The target is a chromosome segregation ATPase from Cyanophyceae, possibly a single domain of it: MVQYTLAQSPEIILTVSGKDSAKAREKAMDQLMELMDAGKLPTELEEGFGPQQLIEIKEPATDTTSGEDAITQAVQILSNLATLKLKVQESRNEALEIRKAVDVLFSDNSVTEEEITRLKEGFKVLKNFAQANLRFQEARTKAEQAREVLDQALKSPDK

The starting design is a 63-residue minibinder: SIEEEIARKKGEIMSLYLKIVEKYPDASSSFAEAVISSIDKLEESQDLEIADEIISVLEKYLQ

Predicted complex (target, then binder):
Amino acid sequence: MVQYTLAQSPEIILTVSGKDSAKAREKAMDQLMELMDAGKLPTELEEGFGPQQLIEIKEPATDTTSGEDAITQAVQILSNLATLKLKVQESRNEALEIRKAVDVLFSDNSVTEEEITRLKEGFKVLKNFAQANLRFQEARTKAEQAREVLDQALKSPDK
Amino acid sequence: SIEEEIARKKGEIMSLYLKIVEKYPDASSSFAEAVISSIDKLEESQDLEIADEIISVLEKYLQ
């Protein structure tokens, strides 16, 4: 979310999705024009007023998250968790194939150059599996935190 | 089947979203995008457990 104000009427706050951009400023101008048409602006806009005249309000990090921000974050984090869980499952299947290749080292004394090369690439696969597990565990923790943030936001409801 | 259960849960998520928008008419496009993205990710993953978690947080918000 990005917020804009006007120098002439700083009490007017325009909130639009996304980051500061020409598109976001265009949407904010549409909201401003609606306020003007409804007679809710205290003063007339200056001639030549346009998207460039909007002043971005850079919010500092707040101590509390709004209810809408909390539910949006919770849904986003849970959606990402689903993707990471799938990646762990796929990486596990690859890792299990490499485990079979490692068993060759213990079955006889003869190892070919092809087997050594396969094992070198196999350790990359095992590393990727470990990393996918780590990322999944981190995402699970963030999902638990997102649930807690939502619970806190709902105890102190605001708009 | 898992596919049938996922389809039912995706429908439930959309139903909850619509009720939330009725209750909170100024809901942002970011929330809508998050809900739509969750539907796509559940179609890909077929993960019933996470679908239930998404339903749970939406139900809590609707209370």

The site is a helical surface with a nonpolar strip formed by target Ile71, Val75, Leu78, Leu81, Ala82, Leu150 and Leu154. Around it lie the target's charged Glu68, Lys85, Arg140, Arg147 and Asp151. The binder meets this surface with its second and third helices and nearby loops.

All structures and outcomes here are computed rather than measured, with each replacement's effect inferred from a modelled interface. Every variant is made from the current lead and compared with it, beginning with the starting design.

## Variant 1: I50R

If I50R is the only difference from the current lead, does predicted binding remain the same?

Prediction: No, it falls sharply. Binder Ile50, in helix 3, rests against target Leu78, Leu81 and Ala82. With arginine there, the binder cannot be placed reliably, probably because a long, charged side chain suits this nonpolar patch poorly. Ile50 stays.

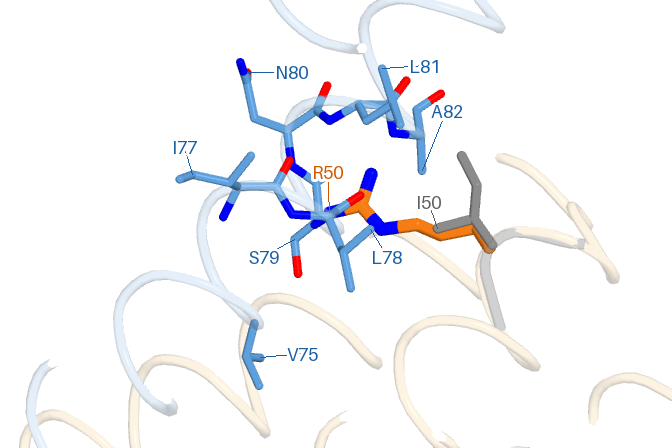
I50R overlaid on the earlier pose, with the old side chain gray, the new one orange, and target residues including Leu78, Leu81 and Ala82 blue. Dashes in these pictures mark polar contacts in a single prediction; a bond that most other predictions lack is treated as absent in the text.

## Variant 2: D26Y, S28N, S37T

What is the expected binding consequence of D26Y, S28N and S37T together?

Prediction: Reduced binding. In the lead, the binder's loop residue Ser28 hydrogen-bonds to target Glu68, which binder Asp26 only grazes. Ser37, in binder helix 2, brushes target Ser79. The variant gives no dependable complex. Disturbing the bonds to Glu68 is a plausible cause, but the three effects cannot be separated, and none of the replacements is kept.

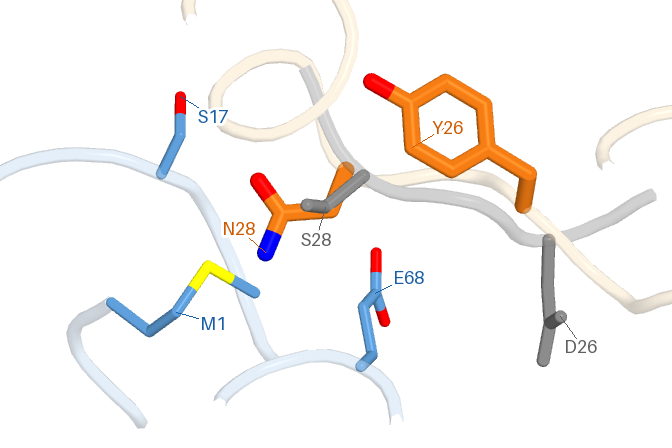
S28N and D26Y overlaid on the earlier pose, with target Met1, Ser17 and Glu68.

## Variant 3: F31L, E44D, V57I

Would F31L, E44D and V57I make a stronger or a weaker candidate?

Prediction: Much weaker, it seems. In binder helix 2, Phe31 lies against target Ile71 and Glu44 just reaches target Leu86. Binder Val57, in helix 3, sits among target Ile71, Leu78, Arg147 and Leu150. Each replacement keeps its polarity but changes size, so the variant's uncertain placement may reflect a poorer fit at any of them. The lead stands.

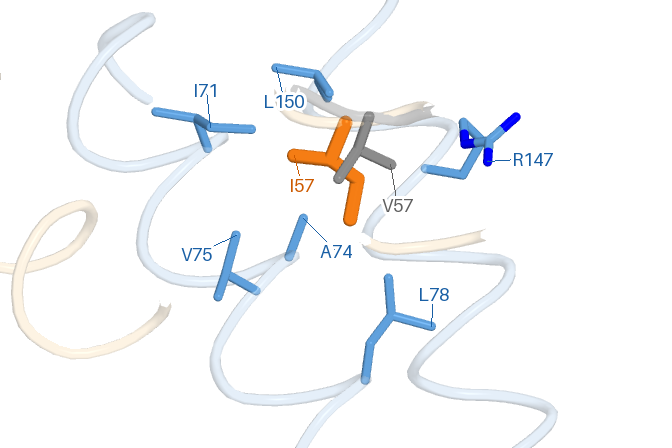
V57I overlaid on the earlier pose, among target Ile71, Leu78, Arg147 and Leu150.

## Variant 4: S45V

How does S45V change predicted affinity?

Prediction: It probably raises it. Binder Ser45, in helix 2, touches target Ala82. Valine instead packs against target Lys85 and Leu86 and makes a backbone hydrogen bond to target Gln89. A compact nonpolar group plausibly suits the leucine and the lysine's carbon chain.

The gain comes despite losses: binder Lys41 eases away from target Ser79, and target Lys85 loses its packing with binder Asp47 and its salt bridge with binder Glu49. S45V is carried forward.

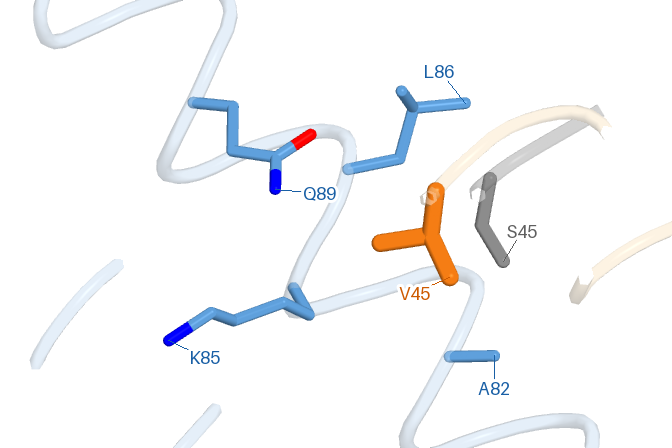
S45V with target Ala82, Lys85, Leu86 and Gln89.

## Variant 5: V45I, E53K, K60E

Is a variant with V45I, E53K and K60E better than the current lead, worse, or the same?

Prediction: Far worse. In binder helix 3, Glu53 forms a salt bridge with target Arg140, and Lys60 forms one with target Asp151 while lying near the like-charged target Arg147. Reversing both charges could break both bridges, and isoleucine adds bulk at binder position 45. No trustworthy arrangement emerges to show which matters, and the variant is dropped.

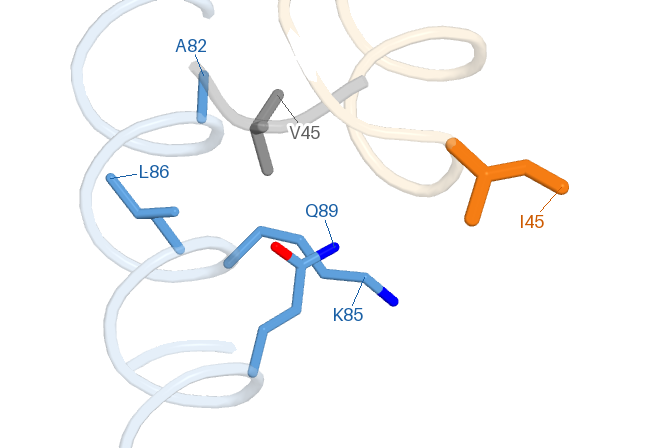
V45I overlaid on the earlier pose, with target Ala82, Lys85, Leu86 and Gln89.

## Variant 6: E44D, I50L, Q63A

With only E44D, I50L and Q63A changed, does modelled binding hold steady?

Prediction: No, it drops steeply. Binder Glu44 now leans on target Leu86, and binder Ile50 on target Leu81, Ala82 and Lys85. The binder's terminal Gln63 has no lasting contact. The variant's position is unresolved. A shorter acid or a differently branched nonpolar side chain could spoil the fit, but neither is isolated. The lead is unchanged.

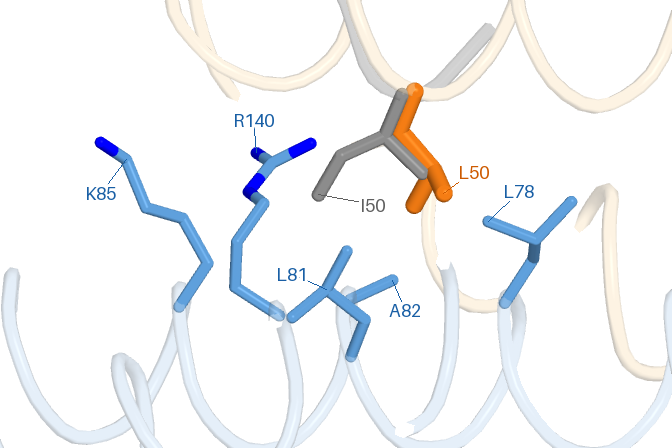
I50L overlaid on the earlier pose, near target Leu78, Leu81, Ala82 and Lys85.

## Variant 7: K41R

What does K41R mean for predicted binding?

Prediction: Essentially unaltered binding. Lys41, in binder helix 2, skims target Ser79, Ala82 and Thr83. Arginine keeps the positive charge and settles against Ser79, but that closer contact apparently adds little. The lead keeps lysine.

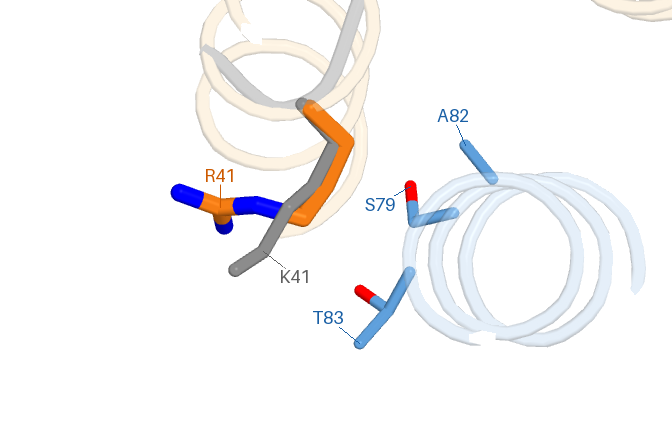
K41R with target Ser79, Ala82 and Thr83, the old binder overlaid on the new pose.

## Variant 8: E44K

Would E44K make a stronger or a weaker candidate?

Prediction: Far weaker, it seems. Binder Glu44 packs against target Leu86, and with lysine the complex becomes uncertain. That contact alone does not explain so large a loss, though added positive charge in the neighbourhood of target Lys85 may contribute. Glu44 stays.

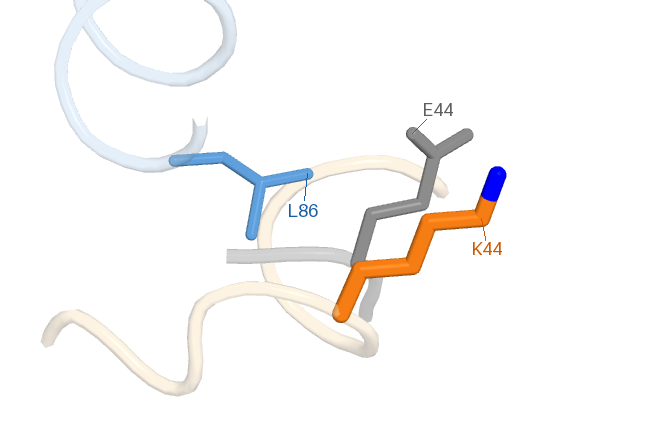
E44K beside target Leu86.

## Variant 9: F31L

How does F31L alone change computed affinity?

Prediction: It probably lowers it greatly. Binder Phe31 covers target Ile71, whereas the leucine variant finds no convincing placement. The broad aromatic ring likely fills space that leucine cannot. This replacement could have been enough to sink variant 3, although the lead differs here. Phe31 is retained.

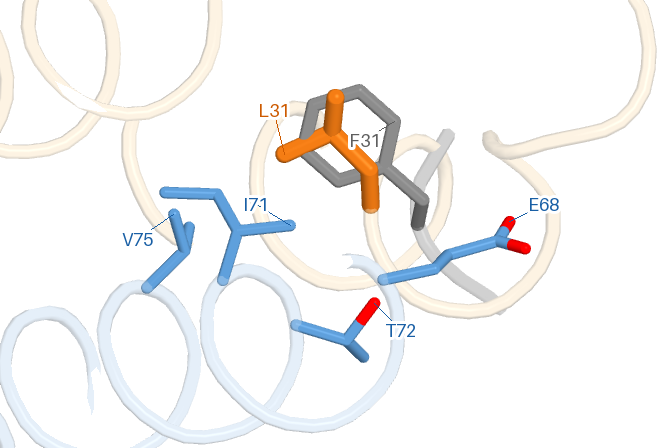
F31L overlaid on the earlier pose, with target Glu68, Ile71, Thr72 and Val75.

## Variant 10: K41N, I54V, Y61F

Do K41N, I54V and Y61F leave the design better, worse, or the same?

Prediction: Much worse. In binder helix 3, Ile54 meets target Leu78, and Tyr61 meets target Gly67, Ile71 and Leu154. Binder Lys41 has only glancing contacts. All three side chains shrink, with Tyr61 losing its hydroxyl, and no reliable complex results. Looser packing is a reasonable guess, though no single replacement can be blamed. None is kept.

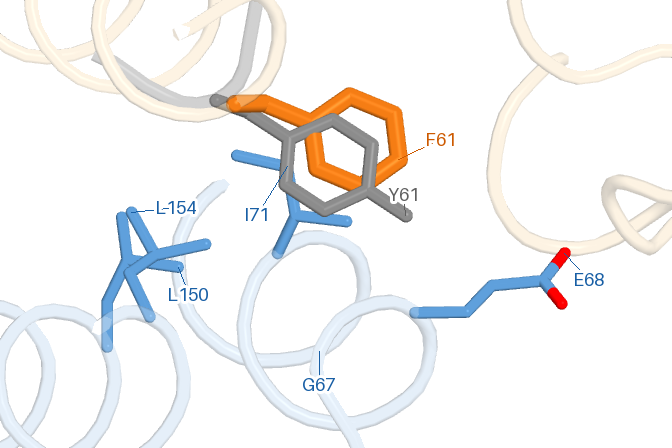
Y61F overlaid on the earlier pose, near target Gly67, Glu68, Ile71 and Leu154.

## Variant 11: I50E

If I50E is the sole change, is binding expected to stay the same?

Prediction: No, it decreases greatly. Binder Ile50 fits against target Leu81, Ala82 and Lys85. Glutamate holds no stable contact, and the binder adopts a different pose. Both charges have now fared badly here, suggesting that nonpolar packing matters more than a possible charge pair with Lys85. The lead keeps isoleucine.

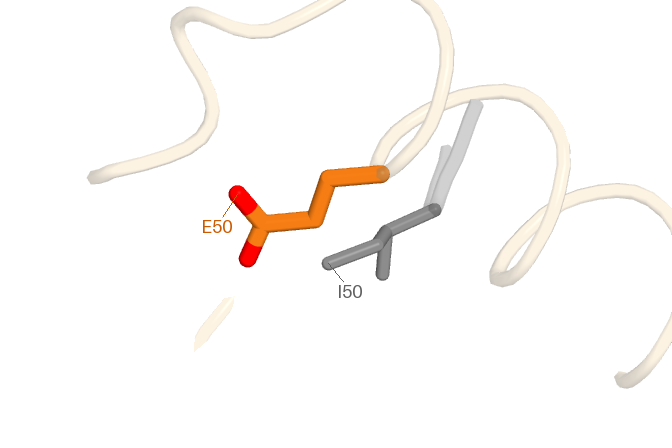
I50E with the old binder overlaid on the new pose and no target residue close enough to draw.

## Variant 12: E53K

What is the modelled binding consequence of E53K alone?

Prediction: Greatly reduced binding. Binder Glu53 both lies against target Leu78 and pairs with target Arg140. Lysine would turn that attraction into repulsion, which may be why the binder has no well-defined position. The same reversal may have contributed to the loss in variant 5. Glu53 stays.

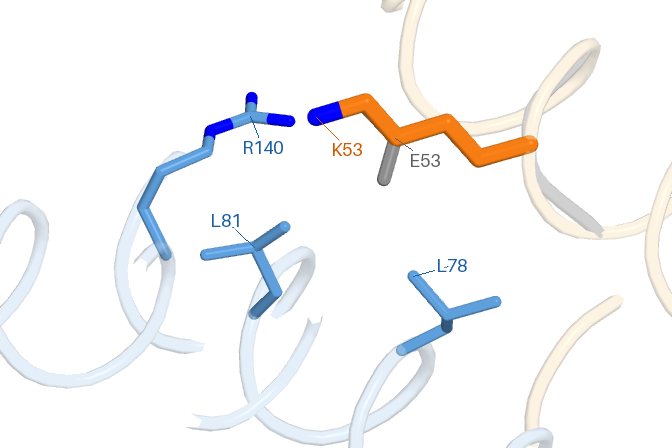
E53K overlaid on the earlier pose, with target Leu78, Leu81 and Arg140.

## Variant 13: S37E, K41R, S56E

Would S37E, K41R and S56E together give a stronger or a weaker candidate?

Prediction: Stronger, it seems. In binder helix 3, the hydrogen bond from Ser56 to target Arg147 becomes a salt bridge from Glu56, and binder Glu53 gains a bridge to the same arginine. Binder Glu37 only brushes target Ser79, as serine did, while binder Arg41 packs against it. Packing is lost between binder Val57 and target Arg147, and between binder Lys60 and target Asp151.

Extra negative charge around Arg147 is an appealing explanation, especially as K41R alone changes little, but S56E is not isolated. All three replacements join S45V in the lead.

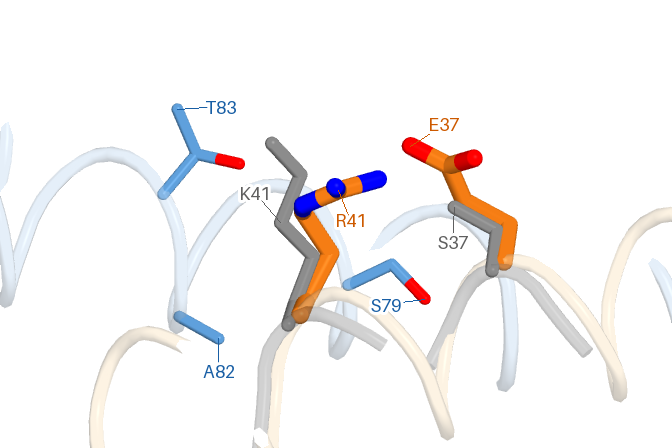
K41R and S37E with target Ser79, Ala82 and Thr83.

## Variant 14: E44K

How does E44K change the predicted affinity of this new lead?

Prediction: It probably lowers it sharply again. Binder Glu44 now makes only slight contact with target Leu86, yet lysine still leaves the binding arrangement in doubt. The contacts do not explain this, though a repeated loss is consistent with a charge effect. Glu44 remains.

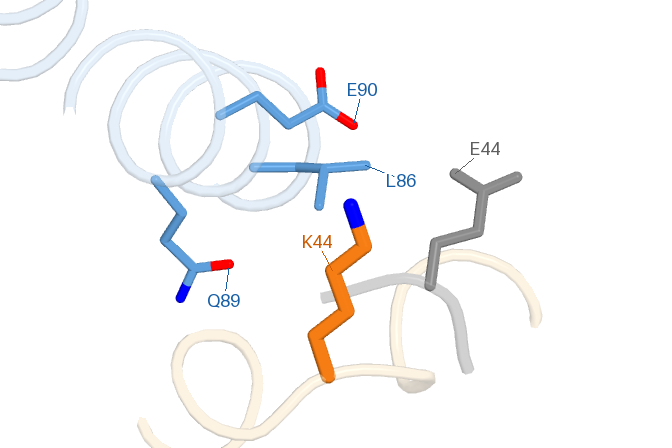
E44K overlaid on the earlier pose, with target Leu86, Gln89 and Glu90.

## Variant 15: V45L

Is V45L better than the current lead, worse, or the same?

Prediction: Worse. Binder Leu45 touches target Ala82, Lys85 and Leu86, just as valine does. Binder Asp47 even regains packing with target Lys85, and binder Glu49 gains salt bridges with target Lys85 and Arg140. These contacts do not account for the decline; perhaps the longer side chain fits less comfortably. Valine stays.

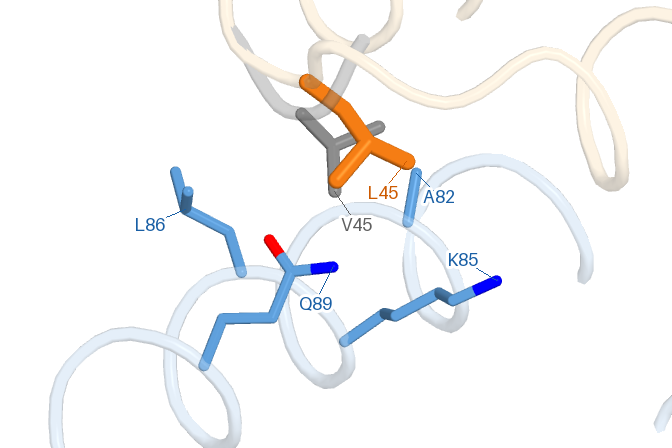
V45L with target Ala82, Lys85, Leu86 and Gln89.

## Variant 16: S28H, A34L, I54F

With S28H, A34L and I54F as the only differences, does computed binding remain the same?

Prediction: No, it falls a long way. In the lead, binder Ser28 hydrogen-bonds to target Glu68, Ala34 in binder helix 2 sits against target Val75, and binder Ile54 meets target Leu78. All three replacements add bulk, and the variant cannot be positioned with confidence. Crowding at one or more sites is likely, and the lead stands.

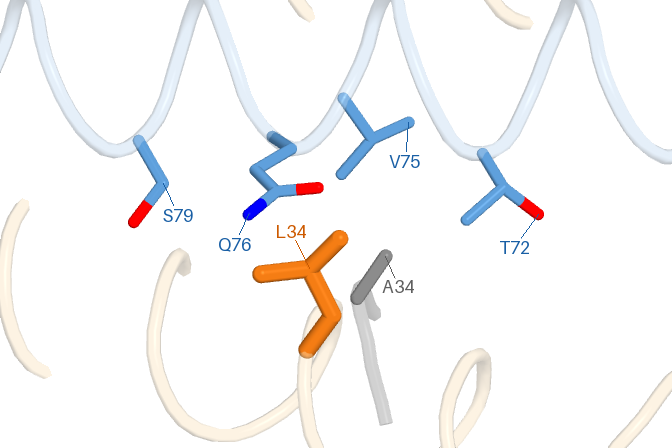
A34L with target Thr72, Val75, Gln76 and Ser79.

## Variant 17: V57I

What does V57I alone do to expected binding?

Prediction: It reduces it greatly. Binder Val57 nestles among target Ile71, Leu78 and Leu150. Isoleucine keeps these neighbours and adds target Ala74, Val75 and Arg147, but binder Glu53 loses its salt bridge with Arg147. The extra carbon may overfill a snug space, so more contact need not mean a better fit. Val57 is kept.

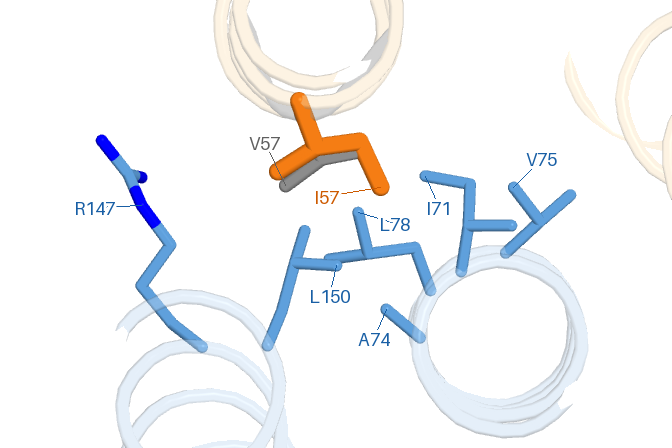
V57I among target Ile71, Ala74, Val75, Leu78, Arg147 and Leu150.

## Variant 18: L18K

Would L18K make a stronger or a weaker candidate?

Prediction: Stronger, it seems. Position 18 is in binder helix 1, where neither leucine nor lysine consistently touches the target, so the contacts offer no explanation. An indirect effect on the binder's fold or overall charge is possible. L18K is carried forward.

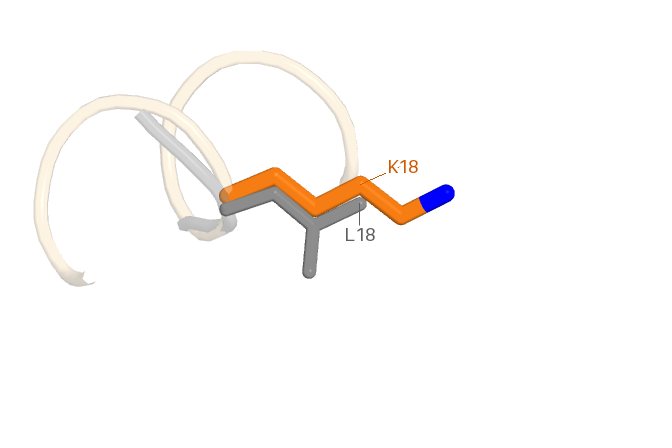
L18K, with no target residue near enough to draw.

## Variant 19: V45Q

How does V45Q change modelled affinity?

Prediction: It probably lowers it steeply. Binder Val45 rests against target Ala82, Lys85 and Leu86, while glutamine yields no credible complex. Being both longer and polar, it presumably suits this patch poorly, in keeping with valine's advantage over serine and leucine. Valine is retained.

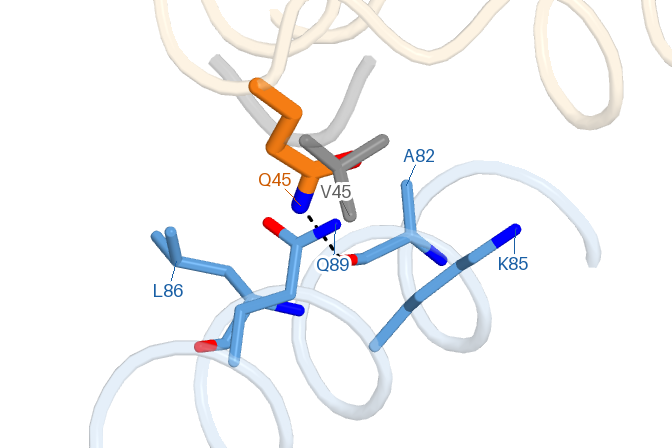
V45Q with target Ala82, Lys85, Leu86 and Gln89.

## The resulting design

The best design overall is variant 18, which carries L18K, S37E, K41R, S45V and S56E: SIEEEIARKKGEIMSLYKKIVEKYPDASSSFAEAVIESIDRLEEVQDLEIADEIIEVLEKYLQ

It is predicted to bind far better than the starting design, and its interface is modelled with confidence.

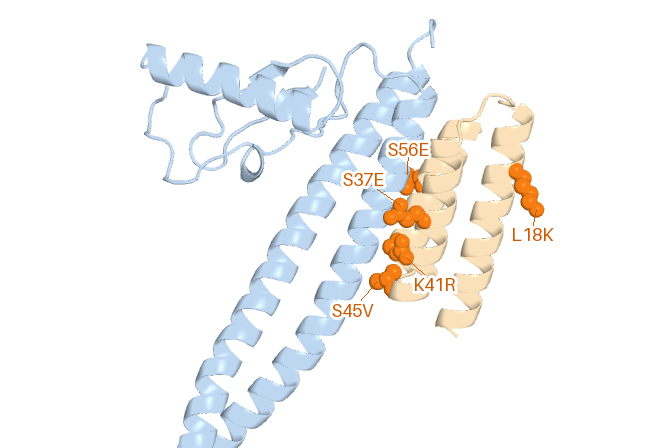
The whole final complex, with the target pale blue, the binder pale orange, and side chains that differ from the start as orange spheres.

## What this target wants

The predictions favor a nonpolar core of closely matched size. Binder Phe31, Leu58 and Tyr61 gather around target Ile71, binder Ala34 meets target Val75, and binder Ile54 and Val57 cover target Leu78. Further along, binder Val45 and Ile50 share target Ala82 and Lys85. Single replacements support an aromatic ring at binder position 31, valine at 45 and 57, and an uncharged side chain such as isoleucine at 50. Support for the other core residues comes only from contacts or combined replacements.

Around that core, the predictions favor complementary polar groups. Binder Asp47, Glu49 and Glu53 pair with target Lys85, Arg140 and Arg147 respectively, and binder Lys60 pairs with target Asp151. Binder Ser28 and Ser38 make backbone hydrogen bonds to target Glu68 and Ser79. Binder Glu37, Arg41 and Glu56 are favored as a set, although the Glu56 salt bridge is not among the final contacts, and binder Lys18 is favored without any steady contact.

The changes the predictions disfavor in the binder are a charge of either sign at position 50, lysine at 44 or 53, leucine at 31, leucine or glutamine at 45, and even the small step up to isoleucine at 57.